Designing a minibinder for bacterial dUTP diphosphatase

The binder covers a patch of strands and loops on bacterial dUTP diphosphatase, where small and nonpolar side chains lie among exposed backbone groups and scattered charges. The starting design is a 73-residue minibinder with three helices. It meets this surface through its N-terminal loop and its first two helices.

Target sequence: MKILVKRINQAARLPVYNHPGDAGLDLFSCQAMTIDPGETAAVPTGLQLAIPFGYAGLVWDKSGLALQGIHRLAGVVDAGYRGEVKIVLTNLSQTPFVITSGMKIAQLLIQPVEIPEPVEVETLDETRRGEAGFGSTGLF

Starting binder sequence: GISFSSLSLRAALEEFLFLVKAKLEKIKDPEERKRYLERALKAMEKFYEIVGKDEEAEKYFEEAKKIIEALMQ

This is the structural model for those sequences.
């Protein structure tokens, strides 16, 4: 399977798998910028993507950024989206976050997705799990 | 930007609020808690500016704003 990539900015870097077996393609900023404490910014990648129908692009955090208090907001790139891919980052820390051009800021996973028709029912089948989420019956 | 269906936007705001609440539990100083929540409110308002004006989006942002404001009490 292939995704088509168009660079619309000379500073854009193509998405890459950094290591064999990585689940996500690296995404890079095409622009130097600073995100101050309490700011949210759309960081440009300089890329447009053609994700095949039946798939979605899932933007995923880099763990090092989360530890610094830099969090990704919103992360689904629909198959029909042809605009520039921008990474929305928020800075909840007390320190300015400096982005340089070509800096890795996120990952992109290409995920098959089902588009089911929801059907309302009054009751569901019994299962071993039942209504248990975290922790089964008991205190945990 | 990225397409924001009403479900995707609501999920993003719920995730944001979860992160805010989780961090807030670790902050004991009342003044630091207030400053953190002010940063969170500002960051959410900036996120709304990026999403753009939309009646459904406004509803979700108002709900999230009320939750943060209640945490300031």

All structures and binding outcomes here are computational estimates, and none has been measured.

1. What does Phe4Leu/Phe16Trp/Ala40Gly do to the starting design? It is predicted to impair binding severely and is dropped. Originally, Phe4 in the binder's loop rests on target Ala74, Phe16 in helix 1 lies against target Leu73, Thr90 and Leu92, and Ala40 in helix 2 grazes target Leu92. The mutant cannot be placed reliably on the target. Tryptophan may be too large for its site, or glycine may loosen the helix, but their effects cannot be separated.

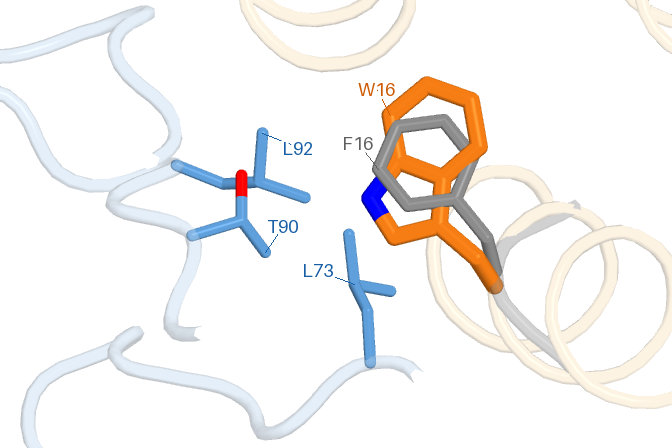
Phe16Trp, laid onto the earlier design's pose near target Leu73, Thr90 and Leu92, with the old side chain gray, the new one orange and target residues blue. Only one of the repeated predictions is pictured each time, with dashes for its possible hydrogen bonds; the discussion ignores those that don't recur across predictions.

2. How does Lys42Arg fare? The change is predicted to be neutral, so the starting design stays. Arginine keeps lysine's contact with target Gly38 but loses the salt bridge to target Glu39, while binder Leu7 gains a contact with target Ala74. That salt bridge may contribute little.

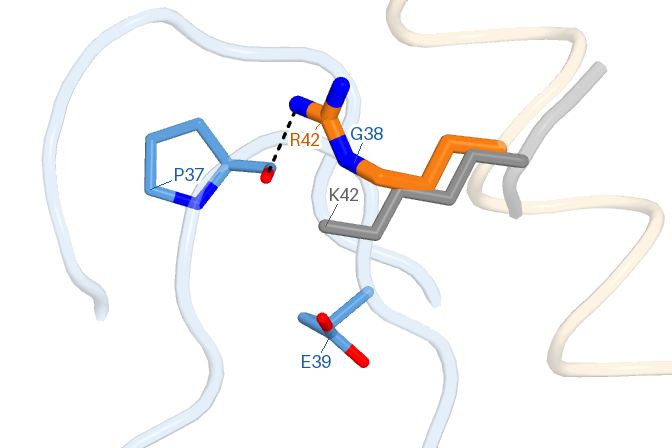
Lys42Arg beside target Pro37, Gly38 and Glu39.

3. What follows from Ser8Glu/Lys46Ser? The mutant is far more likely to bind, by the model, and becomes the best design so far. Ser8 only brushes target Val76, whereas Glu8 hydrogen-bonds to its backbone and touches target Ala74. In helix 2, Ser46 keeps lysine's contacts with target Glu39 and Thr40 and adds a hydrogen bond to the Thr40 backbone. Binder Ile2 also reaches target Ala42, and binder Lys42 loses its salt bridge. A short hydroxyl side chain plausibly suits a strand lying so close, though either change could supply the gain.

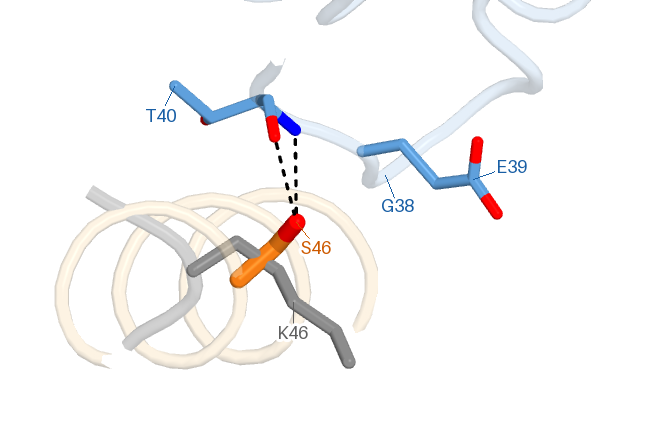
Lys46Ser beside target Gly38, Glu39 and Thr40.

4. What is the effect of Ala43Ile? The calculation strongly disfavors it, and alanine stays. Binder Ala43 sits against target Gly38, and its backbone hydrogen-bonds to target Gly38 and Thr40. Isoleucine preserves these links and also reaches target Thr90 and Leu92, while binder Tyr36 meets that same leucine. However, binder Phe16 loses target Thr90 and binder Ile50 loses target Ala42. The branched side chain probably crowds a tight spot and displaces its neighbors.

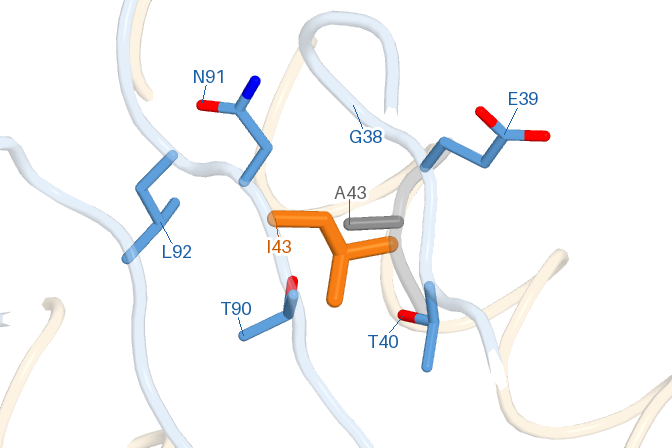
Ala43Ile among target Gly38, Thr40, Thr90 and Leu92.

5. Where does Ser6Asn/Ala70Gly leave the design? Predicted binding is about the same, and neither change is kept. Position 6 in helix 1 and position 70 in helix 3 make no lasting contact with the target before or after. Binder Glu8 slips off target Ala74 and binder Ile50 off target Ala42, apparently at little cost.

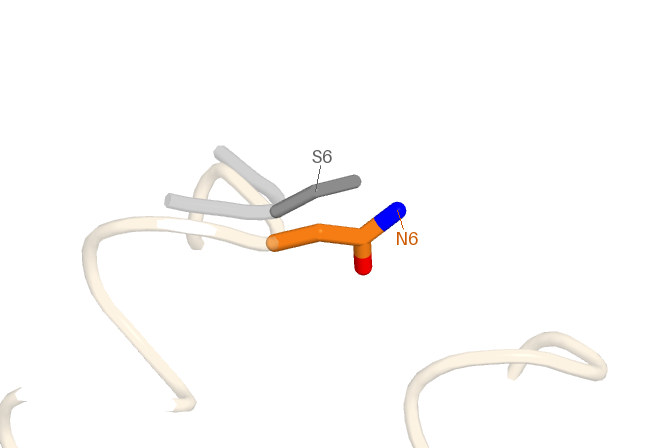
Ser6Asn, with no target residue near enough to be drawn.

6. How does the model judge Ile2Asp/Glu8Val/Phe47Asn? It finds the mutant much less likely to bind, so the set is discarded. Beforehand, Ile2 touches target Ala42 and Lys86, Glu8 bonds to the backbone of target Val76, and Phe47 covers target Thr40, Leu73 and Val88. No dependable arrangement of the complex emerges afterward. Making positions 2 and 47 polar probably removes useful nonpolar packing, and valine cannot form glutamate's hydrogen bond, but no single change can be blamed.

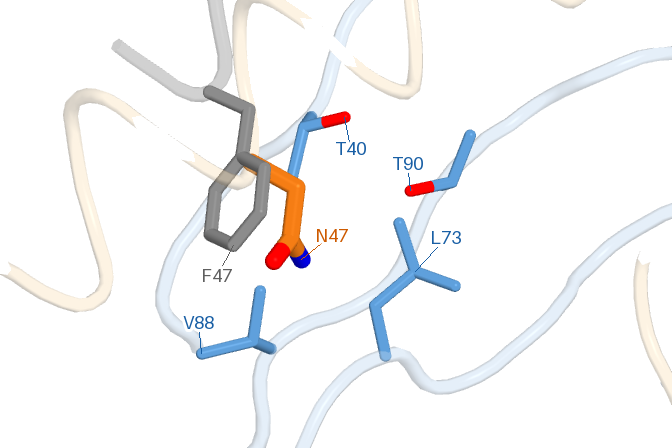
Phe47Asn with target Thr40, Leu73, Val88 and Thr90.

7. What comes of Ala12Ile/Ala43Gly? The pair is predicted to be highly deleterious and is rejected. Ile12 touches target Leu73 and Ala74, just as alanine does. Gly43 retains the backbone hydrogen bonds but no longer nestles against target Gly38. Binder Glu8 loses its hold on target Ala74 and Val76 and lies near the like charge of target Asp78. Extra bulk at 12 may shift helix 1, and glycine may weaken the packing and stability of helix 2.

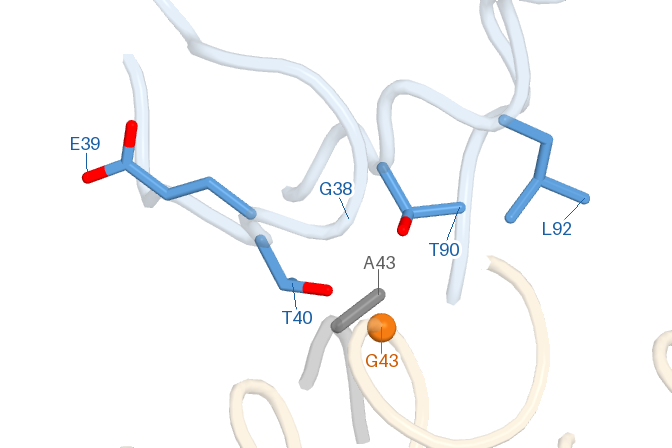
Ala43Gly among target Gly38, Thr40, Thr90 and Leu92.

8. What does Ile50Leu do? It leaves predicted binding essentially unchanged, and isoleucine stays. The contacts of this helix 2 position move from target Ala41, Ala42 and Val88 to target Thr40 and Ala41. This stretch of strand seems to accept either shape of aliphatic side chain.

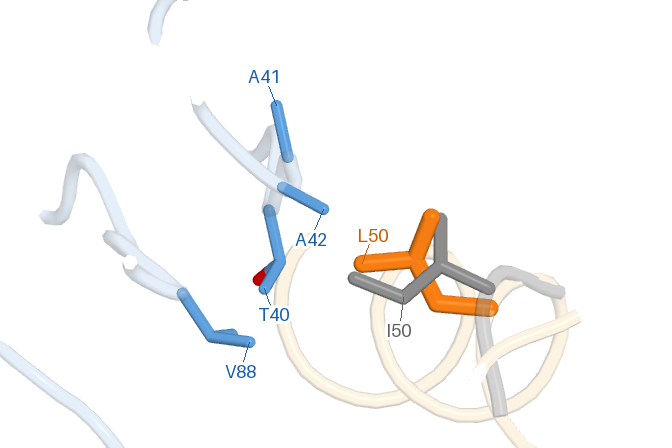
Ile50Leu beside target Thr40, Ala41, Ala42 and Val88.

9. And what of Glu8Thr/Ile50Leu? The calculation neither favors nor disfavors the pair, which is not carried forward. Leu50 lies along target Thr40, Ala41 and Ala42, and binder Ile2 loses target Lys86. Thr8 only skims target Ala74 and lacks the hydrogen bond to target Val76. That bond therefore looks dispensable, which hints that Ser46 matters more in mutant 3.

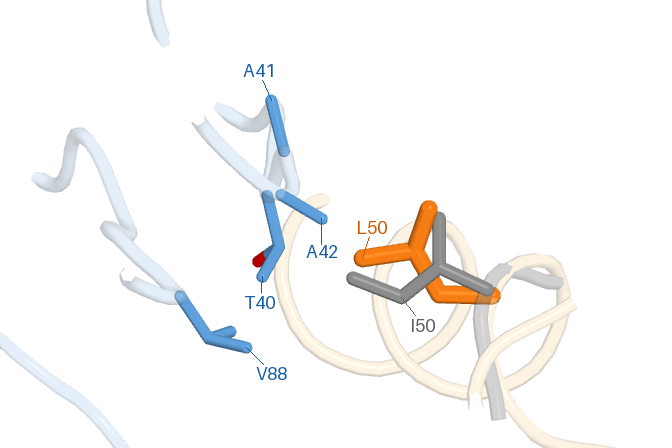
Ile50Leu in the double mutant, with target Thr40, Ala41, Ala42 and Val88.

10. How does Glu8Trp/Arg39Trp compare with the best design so far? It is far less likely to bind, by the model, and is set aside. Arg39 in helix 2 normally lies against target Pro37, Ser93 and Gln94 and hydrogen-bonds to the backbone of target Leu92 and Ser93, while Glu8 meets target Ala74 and Val76. With the tryptophans, the binder's position becomes uncertain. A rigid ring is unlikely to reproduce arginine's reach and hydrogen bonding, although bulk at position 8 could also be responsible.

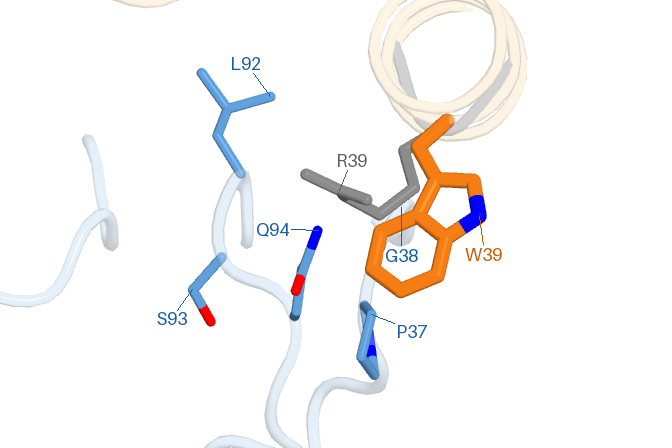
Arg39Trp with target Pro37, Gly38, Leu92, Ser93 and Gln94.

11. What happens with Ala12Asn? It is predicted to impair binding, so alanine remains. Asparagine keeps the contact with target Ala74 and adds a hydrogen bond to its backbone, but gives up target Leu73. Binder Glu8 also loses target Ala74 and Val76, and binder Ile50 loses target Ala42. Together with mutant 7, this suggests that position 12 has little room for a larger side chain, polar or not.

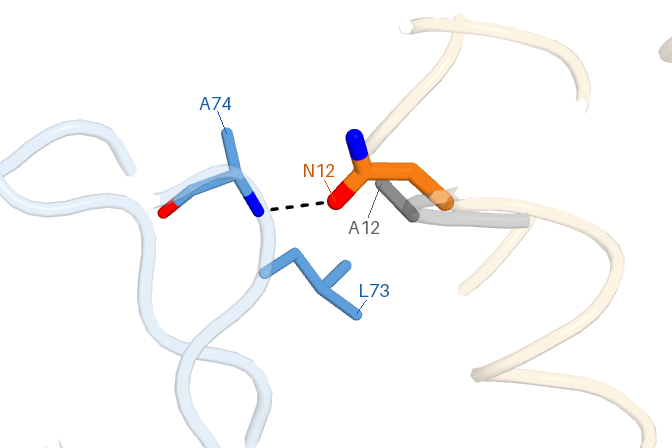
Ala12Asn beside target Leu73 and Ala74.

12. How does the design respond to Glu15Asp? The prediction is neutral, and glutamate is retained. Glu15 in helix 1 forms a salt bridge with target Arg72, while the shorter aspartate makes no persistent contact. The bridge seems to add little, as is common when water competes for both charges.

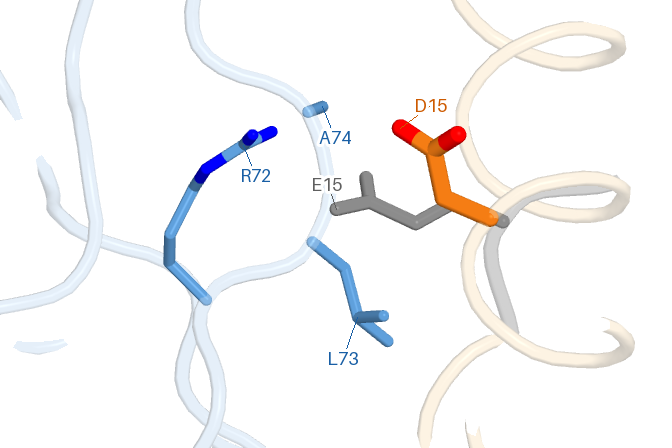
Glu15Asp near target Arg72, Leu73 and Ala74.

13. What results from Glu15Gln/Phe47Tyr? This mutant is disfavored by the calculation and is not kept. Gln15 trades the salt bridge with target Arg72 for a hydrogen bond to its backbone. Tyr47 covers target Thr40, Leu73 and Val88, as phenylalanine does. Since mutant 12 tolerates losing the bridge, suspicion falls on tyrosine's hydroxyl in a largely nonpolar site, though that change is not tested alone.

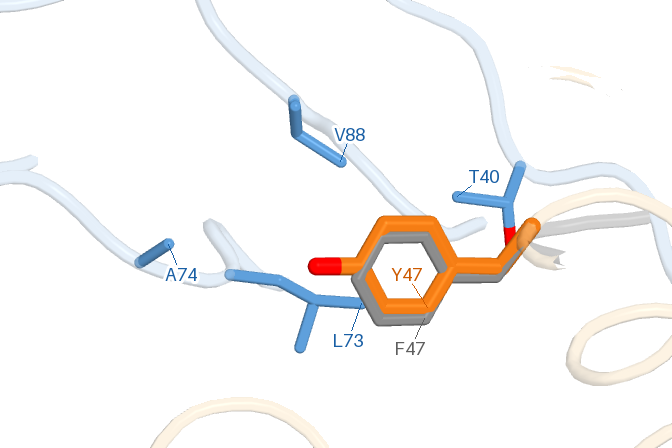
Phe47Tyr with target Thr40, Leu73, Ala74 and Val88.

14. What is the outcome of Lys42Gly? By the model, the mutant is about as likely to bind, and lysine stays. The contact with target Gly38 dwindles to a faint touch, while binder Arg39 comes to rest on that residue. The side chain at binder position 42 appears to matter little.

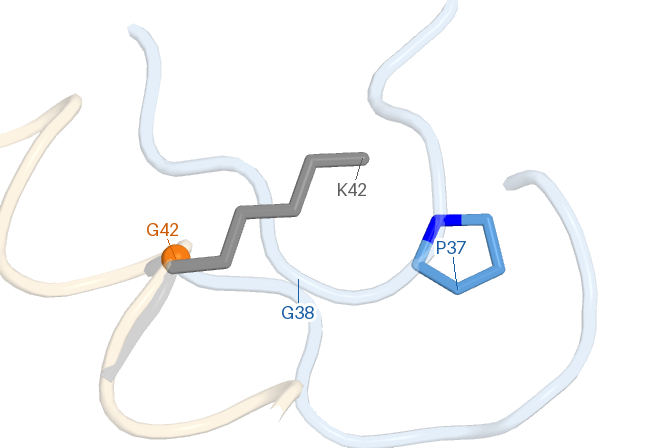
Lys42Gly near target Pro37 and Gly38.

15. How does Leu19Ile turn out? It is predicted to be beneficial, and the mutant becomes the best design so far. Both side chains lean from helix 1 onto target His71. Elsewhere, binder Tyr36 gains target Leu92 and binder Glu8 loses target Ala74. The different branching may adjust the fit, but the contacts do not explain the gain, since the Tyr36 contact also appears in the disfavored mutants 4 and 7.

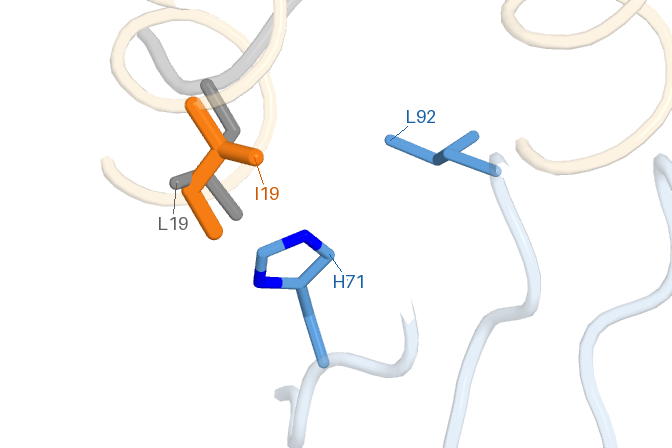
Leu19Ile with target His71 and Leu92.

16. What does Phe4Leu/Leu7Ala/Glu25Ala bring? The set is predicted to improve binding and is carried forward. Leu4 takes over phenylalanine's contact with target Ala74, while positions 7 and 25 in helix 1 have no regular target contact in either form. The backbone of binder Gly1 gains a hydrogen bond to target Lys86, and binder Ile2 leaves target Ala42. The loop may settle better, or the alanines may steady the helix, but the credit cannot be divided. Leu4 is at least tolerated here, which points to Trp16 or Gly40 as the trouble in mutant 1.

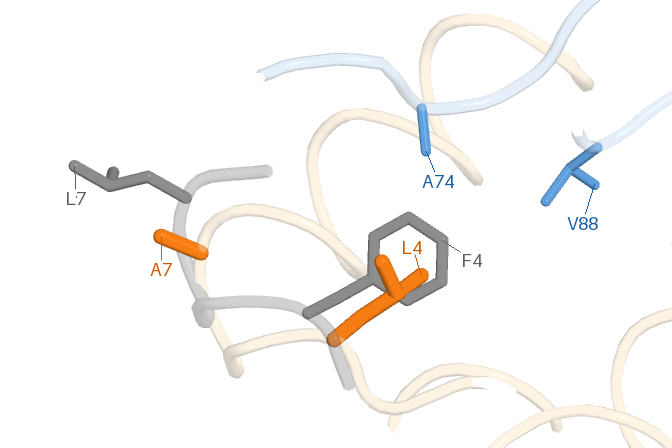
Phe4Leu and Leu7Ala near target Ala74 and Val88.

17. What does Lys42Arg do in this background? It is predicted to be neutral and is not adopted. Lysine and arginine both touch target Gly38, and neither forms a salt bridge, consistent with a tolerant position.

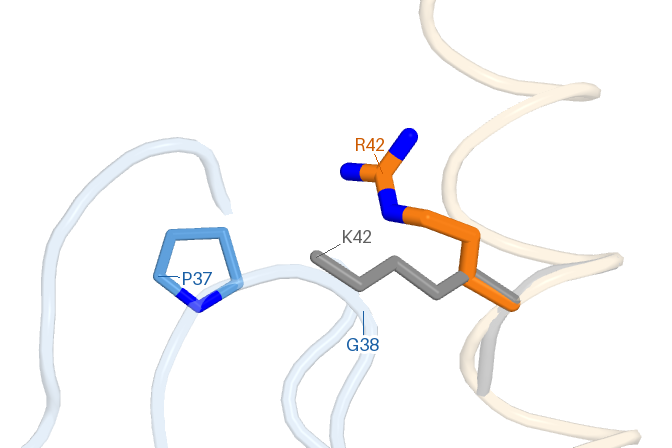
Lys42Arg near target Pro37 and Gly38.

18. What effect does Lys59Arg have? The calculation shows no real preference, so lysine stays. Neither side chain engages the target steadily from helix 3, and the charge is conserved.

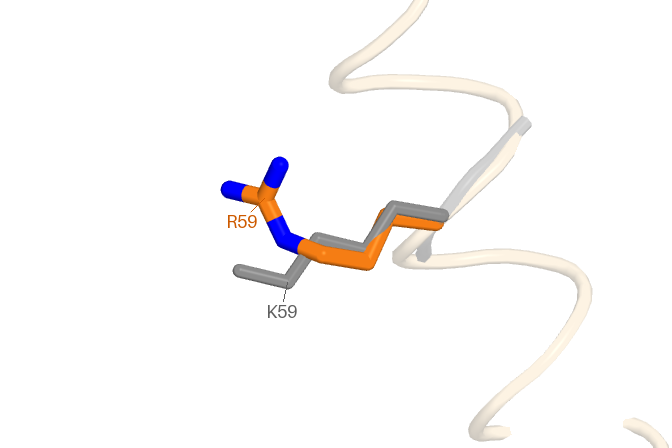
Lys59Arg, with no target residue near enough to be drawn.

The best design overall is mutant 16, which carries Phe4Leu/Leu7Ala/Ser8Glu/Leu19Ile/Glu25Ala/Lys46Ser. By the model, it is far more likely to bind than the starting design, and its interface is predicted with confidence.

Final binder sequence: GISLSSAELRAALEEFLFIVKAKLAKIKDPEERKRYLERALKAMESFYEIVGKDEEAEKYFEEAKKIIEALMQ

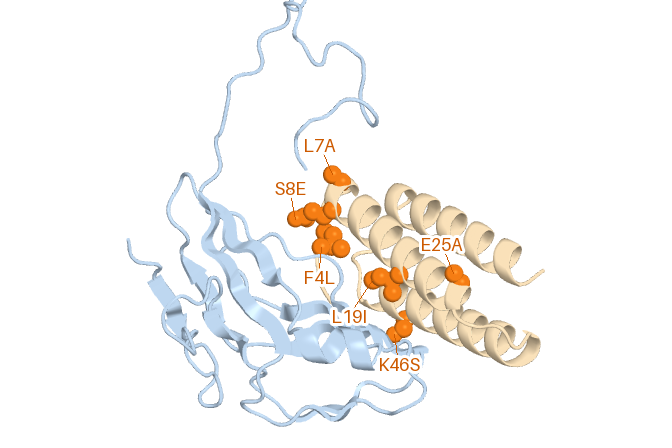
The whole final complex, with the target pale blue, the binder pale orange and the side chains that differ from the start as orange spheres.

For this target, the predictions favor a nonpolar center bordered by hydrogen bonds to the target's backbone. Binder Phe16 and Phe47 cover the patch around target Leu73, Val88, Thr90 and Leu92, while binder Arg39 and Ser46 bond to the backbone of target Leu92, Ser93 and Thr40. Each of these binder positions is changed only alongside others, so its importance is inferred. Single changes support alanine at the close approaches of binder positions 12 and 43, and isoleucine at 19 against target His71. Leucine serves at binder position 4, and either isoleucine or leucine at 50.

Charge pairing appears to count for less. The salt bridges from binder positions 15 and 42 can go with little predicted effect, and the final design tolerates its Glu8 near target Asp78. The predictions argue against enlarging binder Ala12 or Ala43, even when that creates new contacts. They also disfavor the combinations that put tryptophan at binder position 16 or 39, asparagine or tyrosine at 47, aspartate at 2, or glycine at 40 or 43.